The target is a putative pterin-4-alpha-carbinolamine dehydratase from Spirochaetaceae.

Target sequence: MDKLHMQQCKPCRGDEPALTQDEIELFLEQVPAWKLYQAQEGPRITRGFSFDDFSQALSFTDRVGQLAEQQGHHPRITTEWGKVEVSWWTHKISGLHTNDFIMASRTDKLYDEFSGAAS

Starting nanobody, numbered sequentially along the chain: QVQLQESGGGLEQPGGSLRLSCATSGVILSNATVGWYRQAPGKQRELVATFRRGRGTNYADFVEGRFTISRDNAKNTVYLQMNGLRPEDTAVYYCHALVLESSELLYDHYWGQGTQVTVSS

All structures and binding effects here are computed, and only experiments could confirm them.

## Variant 1: T50V+L100G+L106R

Problem: The binder's Thr50 and Leu100 graze target Glu29 and Gln21, respectively, while its Leu106 rests on target Tyr37. What does T50V+L100G+L106R do?

Solution: Predicted affinity decreases sharply. No reliable binding pose emerges, so the loss cannot be traced to any one change.

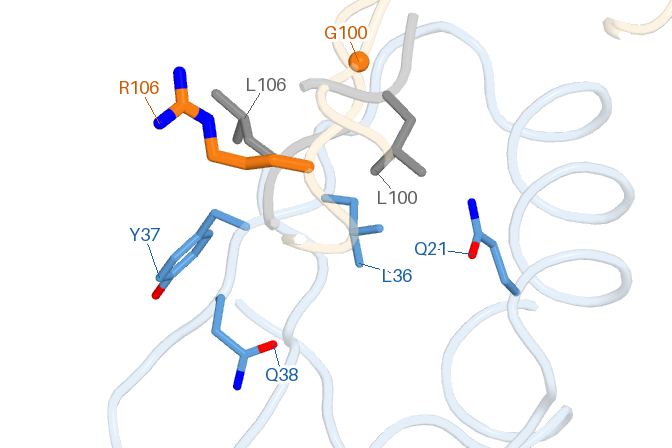
L106R and L100G near target Gln21, Leu36, Tyr37 and Gln38, with old side chains gray, new ones orange and target residues blue. Each close-up shows one of several predicted models, with close polar atoms joined by dashes; a bond that most other predictions lack is treated as absent in the text.

## Variant 2: E104T

Problem: Glu104, in the binder's CDR3 loop, has no lasting contact with the target. Does E104T matter?

Solution: Predicted binding is weaker. The threonine only brushes target Gln38. Elsewhere, binder Asp108 gains a salt bridge to target Lys35, binder Arg53 loses one to target Asp22, and some packing shifts. These mixed effects offer no clear explanation.

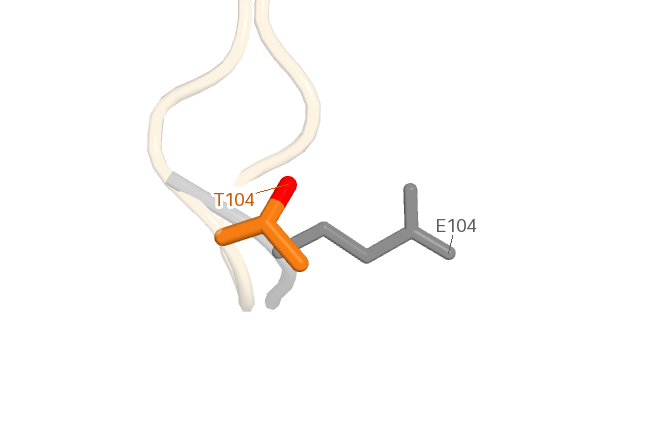
E104T, with no target residue close enough to show.

## Variant 3: T50I

Problem: Binder Thr50, in CDR2, makes only glancing contact with target Glu29. What happens with T50I alone?

Solution: The variant scores far below the parent sequence and has no dependable pose. Isoleucine adds bulk and removes a hydroxyl, so this spot may need a small polar side chain. That could also account for variant 1.

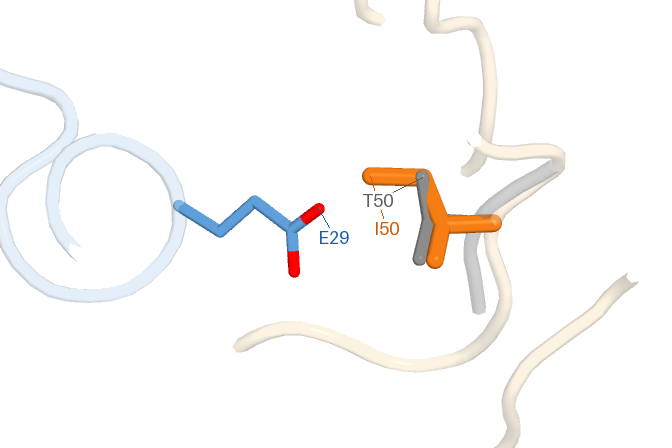
T50I beside target Glu29.

## Variant 4: T33N+G54R+S102E

Problem: Binder Thr33, in CDR1, skims target Glu25, while binder Gly54 and Ser102 make no regular contact. How does T33N+G54R+S102E fare?

Solution: Predicted affinity increases, and this becomes the parent sequence. The new Asn33 hydrogen-bonds to target Glu25 and Arg54 to target Gln21, while Glu102 stays free. Binder Arg53 loses its salt bridge to target Asp22. Extra hydrogen-bond donors plausibly suit this acidic helix, though no single change can be credited.

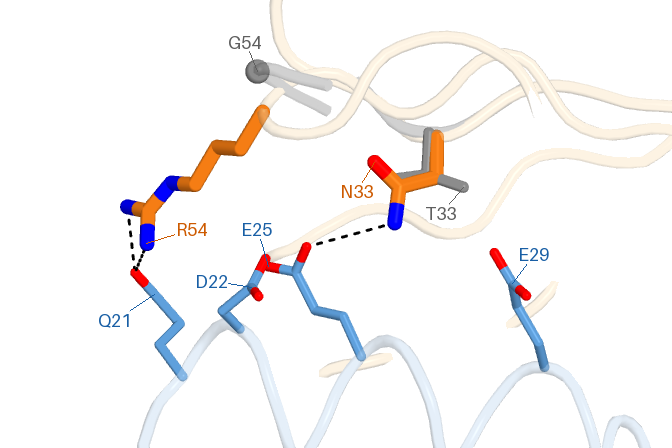
T33N and G54R with target Gln21, Asp22, Glu25 and Glu29.

## Variant 5: I28T+E104R+L106I

Problem: Binder Ile28 is off the interface, Glu104 brushes target Gln38, and Leu106 lies against target Tyr37. What follows from I28T+E104R+L106I?

Solution: Predicted binding is about the same, so the parent sequence stays. Binder Thr28 remains unengaged, Arg104 still brushes target Gln38, and Ile106 only grazes target Leu36. A new backbone hydrogen bond from binder Leu105 to target Gln38 may offset the lighter packing.

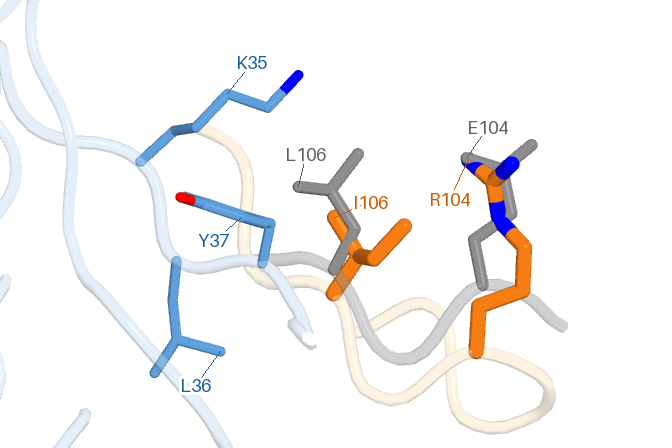
L106I and E104R near target Lys35, Leu36 and Tyr37.

## Variant 6: T57I+S103E+E104T+L106I

Problem: Binder Thr57 and Ser103 lack stable contacts, while Glu104 skims target Gln38 and Leu106 meets target Tyr37. What is the effect of T57I+S103E+E104T+L106I?

Solution: The predicted effect is positive, and all four changes carry forward. None of the new side chains makes more than light contact. Binder Leu47 now meets target Glu29 and binder Leu105 forms its backbone bond to target Gln38, while binder Asn33 loses its hydrogen bond. The cause is unclear, but a change that hurt alone, E104T, can evidently be part of a favorable combination.

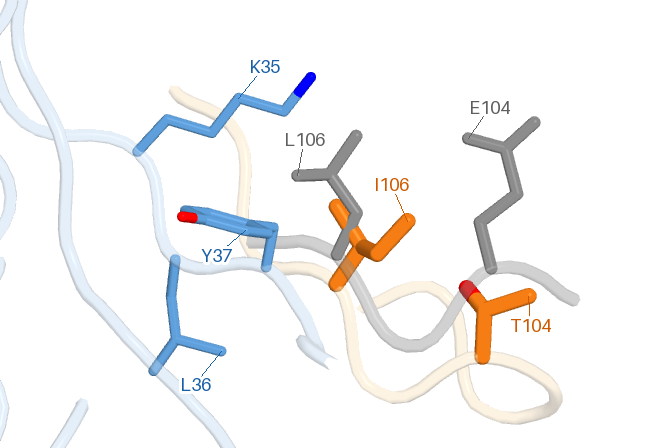
L106I and E104T near target Lys35, Leu36 and Tyr37.

## Variant 7: R54L+Y107S+D108E

Problem: Binder Arg54 contacts target Gln21 and Asp22, and binder Asp108 touches target Lys35. Binder Tyr107 nestles among target Ile24, Glu25, Leu28 and Leu36, hydrogen-bonding to Glu25 and pairing backbones with Leu36. How does R54L+Y107S+D108E compare?

Solution: It scores below the parent sequence. Leu54 loses the hydrogen bond to target Gln21, and Glu108 still touches target Lys35. Ser107 bonds to Gln21 and keeps the backbone pairing, but packs only against Leu36. Leaving this largely hydrophobic patch underfilled probably contributes.

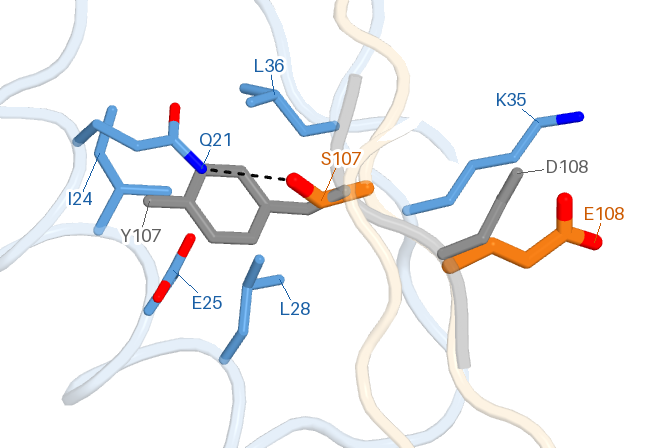
Y107S and D108E with target Gln21, Ile24, Glu25, Leu28, Lys35 and Leu36.

## Variant 8: T50D+R53K+Y107W

Problem: Binder Thr50 grazes target Glu29, Arg53 forms a salt bridge with target Glu25, and Tyr107 covers the patch around target Leu28. What does T50D+R53K+Y107W bring?

Solution: Predicted binding is much weaker, with no trustworthy pose. Aspartate could repel target Glu29 and tryptophan could crowd the patch, but their effects cannot be separated.

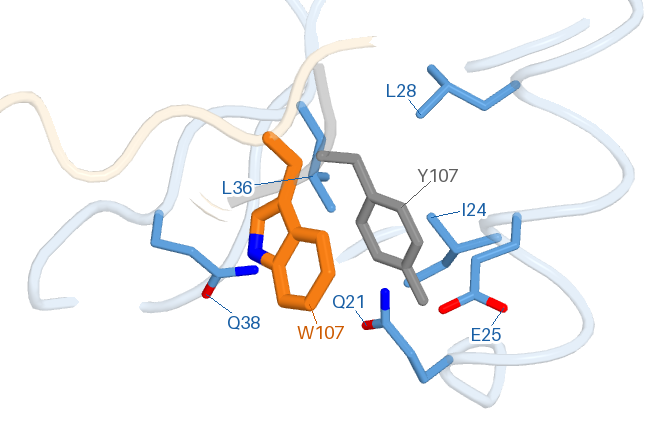
Y107W among target Gln21, Ile24, Glu25, Leu28, Leu36 and Gln38.

## Variant 9: V34T+L100V+L105G

Problem: Binder Val34 has no regular target contact, Leu100 skims target Gln21, and Leu105 leans on target Gln38 and bonds to it through the backbone. Where does V34T+L100V+L105G land?

Solution: It scores above the parent sequence and replaces it. Thr34 stays unengaged, Val100 still skims target Gln21, and Gly105 only brushes target Leu36 and Gln38. Binder Asn33 regains its hydrogen bond to target Glu25. Smaller side chains may let CDR3 settle more easily, though the contacts do not establish this.

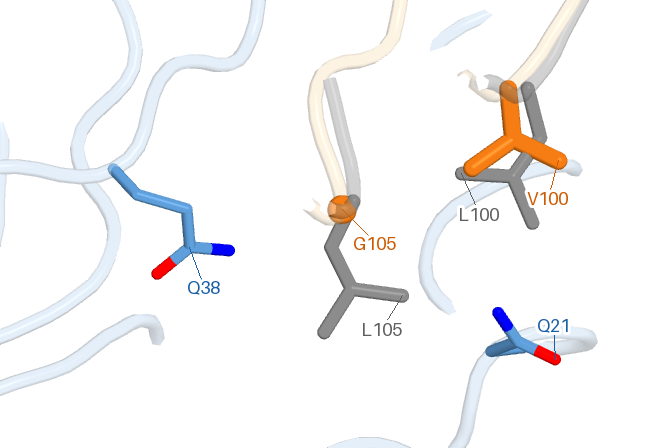
L105G and L100V near target Gln21 and Gln38.

## Variant 10: N33Y+T50K+D108Y+H109K

Problem: Binder Asn33 bonds to target Glu25, Thr50 grazes target Glu29, and Asp108 forms a salt bridge with target Lys35. Binder His109 sits against target Leu28 and Pro32 and bonds to the Trp34 backbone. What comes of N33Y+T50K+D108Y+H109K?

Solution: The predicted effect is strongly negative, and no credible pose is found. Several polar partners are replaced at once, and Thr50 is lost again, which may be enough by itself.

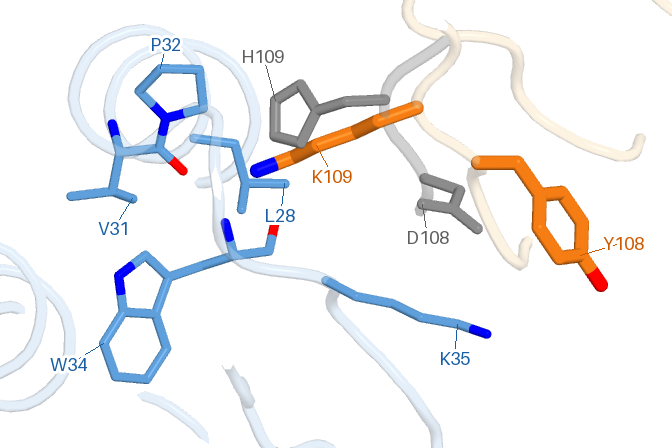
H109K and D108Y, laid onto the parent's pose, with target Leu28, Val31, Pro32, Trp34 and Lys35.

## Variant 11: R53E+R55K+Y107R

Problem: Binder Arg53 and Arg55 form salt bridges with target Glu25 and Asp22, respectively, and binder Tyr107 lies against target Leu28 and Leu36. What does R53E+R55K+Y107R do?

Solution: Predicted affinity decreases steeply, leaving no convincing pose. Glu53 would face a like charge and Arg107 would bring charge to a greasy surface, so either could be responsible.

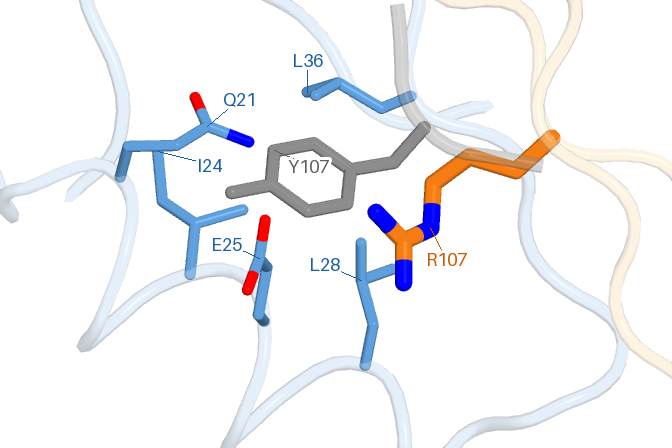
Y107R among target Gln21, Ile24, Glu25, Leu28 and Leu36.

## Variant 12: Y107I

Problem: Binder Tyr107 contacts target Ile24, Glu25, Leu28 and Leu36, with hydrogen bonds to Glu25 and the Leu36 backbone. How does Y107I fare?

Solution: Predicted binding is stronger, and the change is kept. Ile107 fits against target Gln21, Leu28 and Leu36 and preserves the backbone pairing. Binder His109 gains a hydrogen bond to the target's Leu28 backbone, although binder Arg54 and Leu47 each lose a contact. A compact hydrophobic side chain may suit the two leucines while letting the loop sit closer.

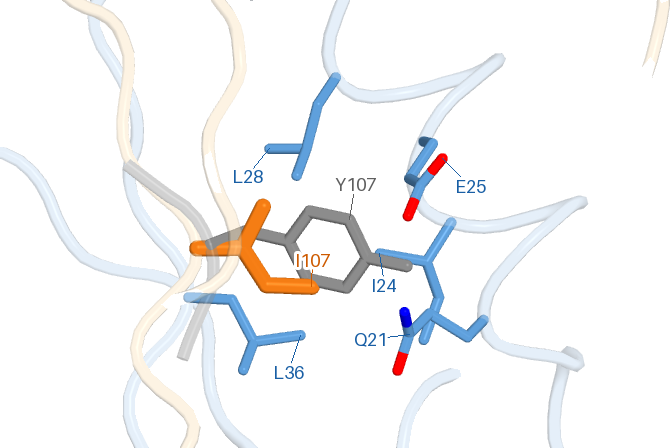
Y107I among target Gln21, Ile24, Glu25, Leu28 and Leu36.

## Variant 13: R52N+T104S+I107V

Problem: Binder Arg52 rests on target Leu26 and forms a salt bridge with target Glu29. Binder Thr104 brushes target Gln38, and Ile107 meets target Gln21, Leu28 and Leu36. What happens with R52N+T104S+I107V?

Solution: The variant scores far below the parent sequence. Binder Asn52 and Thr50 hydrogen-bond to target Glu29, but the salt bridge and Leu26 contact are gone. Ser104 still brushes target Gln38, Val107 misses target Gln21, and binder His109 loses its bond to target Leu28. Neutral hydrogen bonds may be a poor substitute for arginine here, though valine may share the blame.

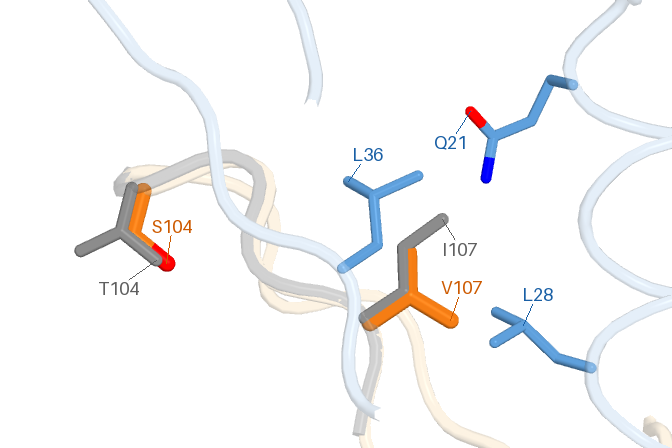
I107V and T104S near target Gln21, Leu28 and Leu36.

## Variant 14: V100F+I107F+H109R

Problem: Binder Val100 skims target Gln21 and Glu25, Ile107 pairs backbones with target Leu36, and His109 bonds to the backbone of target Leu28 and Trp34. What follows from V100F+I107F+H109R?

Solution: Predicted binding is far weaker. Phe100 meets target Gln21 and Arg109 adds bonds to the backbone of target Val31 and Pro32, but the pose shifts. Phe107 lacks the backbone pairing, and binder Arg55 loses its salt bridge to target Asp22. The added bulk probably pushes the binder out of register.

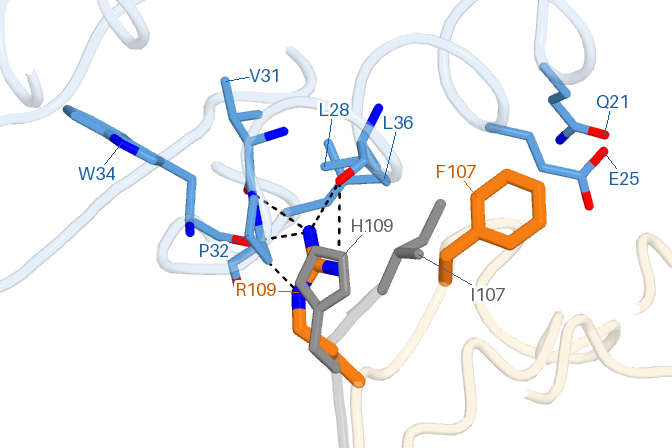
H109R and I107F with target Gln21, Glu25, Leu28, Val31, Pro32, Trp34 and Leu36.

## Variant 15: I106L

Problem: Binder Ile106 lies against target Tyr37. Does I106L make a difference?

Solution: Predicted affinity is essentially unchanged, and the parent sequence stays. Leucine makes the same contact, suggesting that either hydrophobic shape serves.

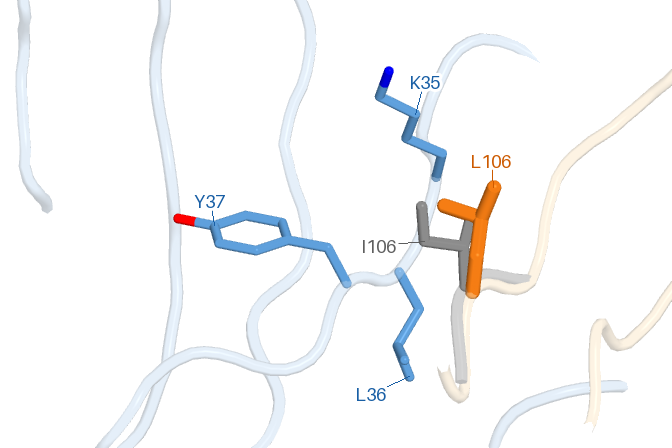
I106L near target Lys35, Leu36 and Tyr37.

## Variant 16: T34V+E102S+I107Y

Problem: Binder Thr34 and Glu102 have no lasting target contacts, while Ile107 meets target Gln21, Leu28 and Leu36. What is the effect of T34V+E102S+I107Y?

Solution: The predicted effect is negative. Val34 and Ser102 remain unengaged. Tyr107 touches more residues, and both it and binder Arg54 bond to target Gln21, but binder His109 loses its bond to target Leu28. This mirrors variant 12, suggesting that fit matters more than the number of contacts.

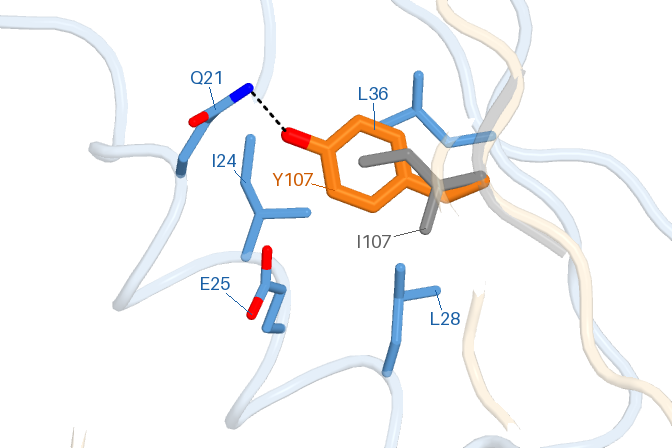
I107Y among target Gln21, Ile24, Glu25, Leu28 and Leu36.

## What this target wants

The best design is variant 12, which scores far above the start and has a confidently predicted interface.

Final sequence: QVQLQESGGGLEQPGGSLRLSCATSGVILSNANTGWYRQAPGKQRELVATFRRRRGINYADFVEGRFTISRDNAKNTVYLQMNGLRPEDTAVYYCHALVVEEETGIIDHYWGQGTQVTVSS

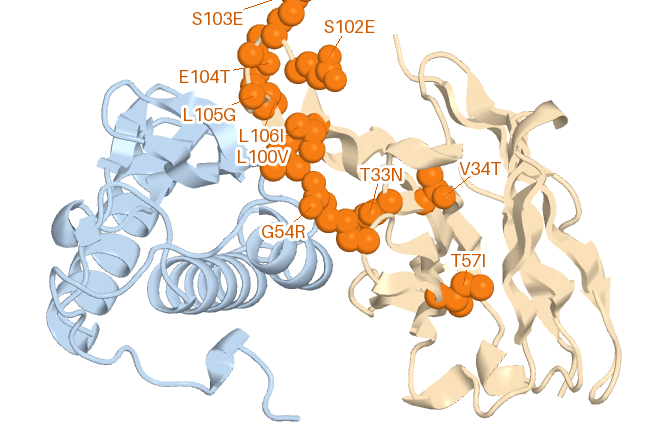
The final complex, with the target pale blue, the binder pale orange and changed side chains as orange spheres.

The predictions favor positive charge and hydrogen-bond donors facing the target's acidic helix. Binder Arg52, Arg53 and Arg55 pair with target Glu29, Glu25 and Asp22, respectively, supported by binder Asn33 and Arg54. Binder position 50 appears to need its small, polar threonine, since every variant replacing it loses a reliable pose.

In CDR3, they favor a medium-sized hydrophobic residue at 107, with isoleucine the best tried, paired backbone to backbone with target Leu36. Binder His109 bonds to the backbone of target Leu28 and Trp34, Asp108 lies by target Lys35, and Leu98 covers target Glu25 and Leu28. Position 106 accepts leucine or isoleucine. The binder's framework Tyr37 and Trp111 rest on target Pro32, and its Gln44 bonds to target Asp112, though none of these was varied.

The predictions argue against replacing Thr50 and, less directly, against removing the CDR2 arginines, putting a tiny or charged residue at 107, or crowding CDR3 with bulky side chains.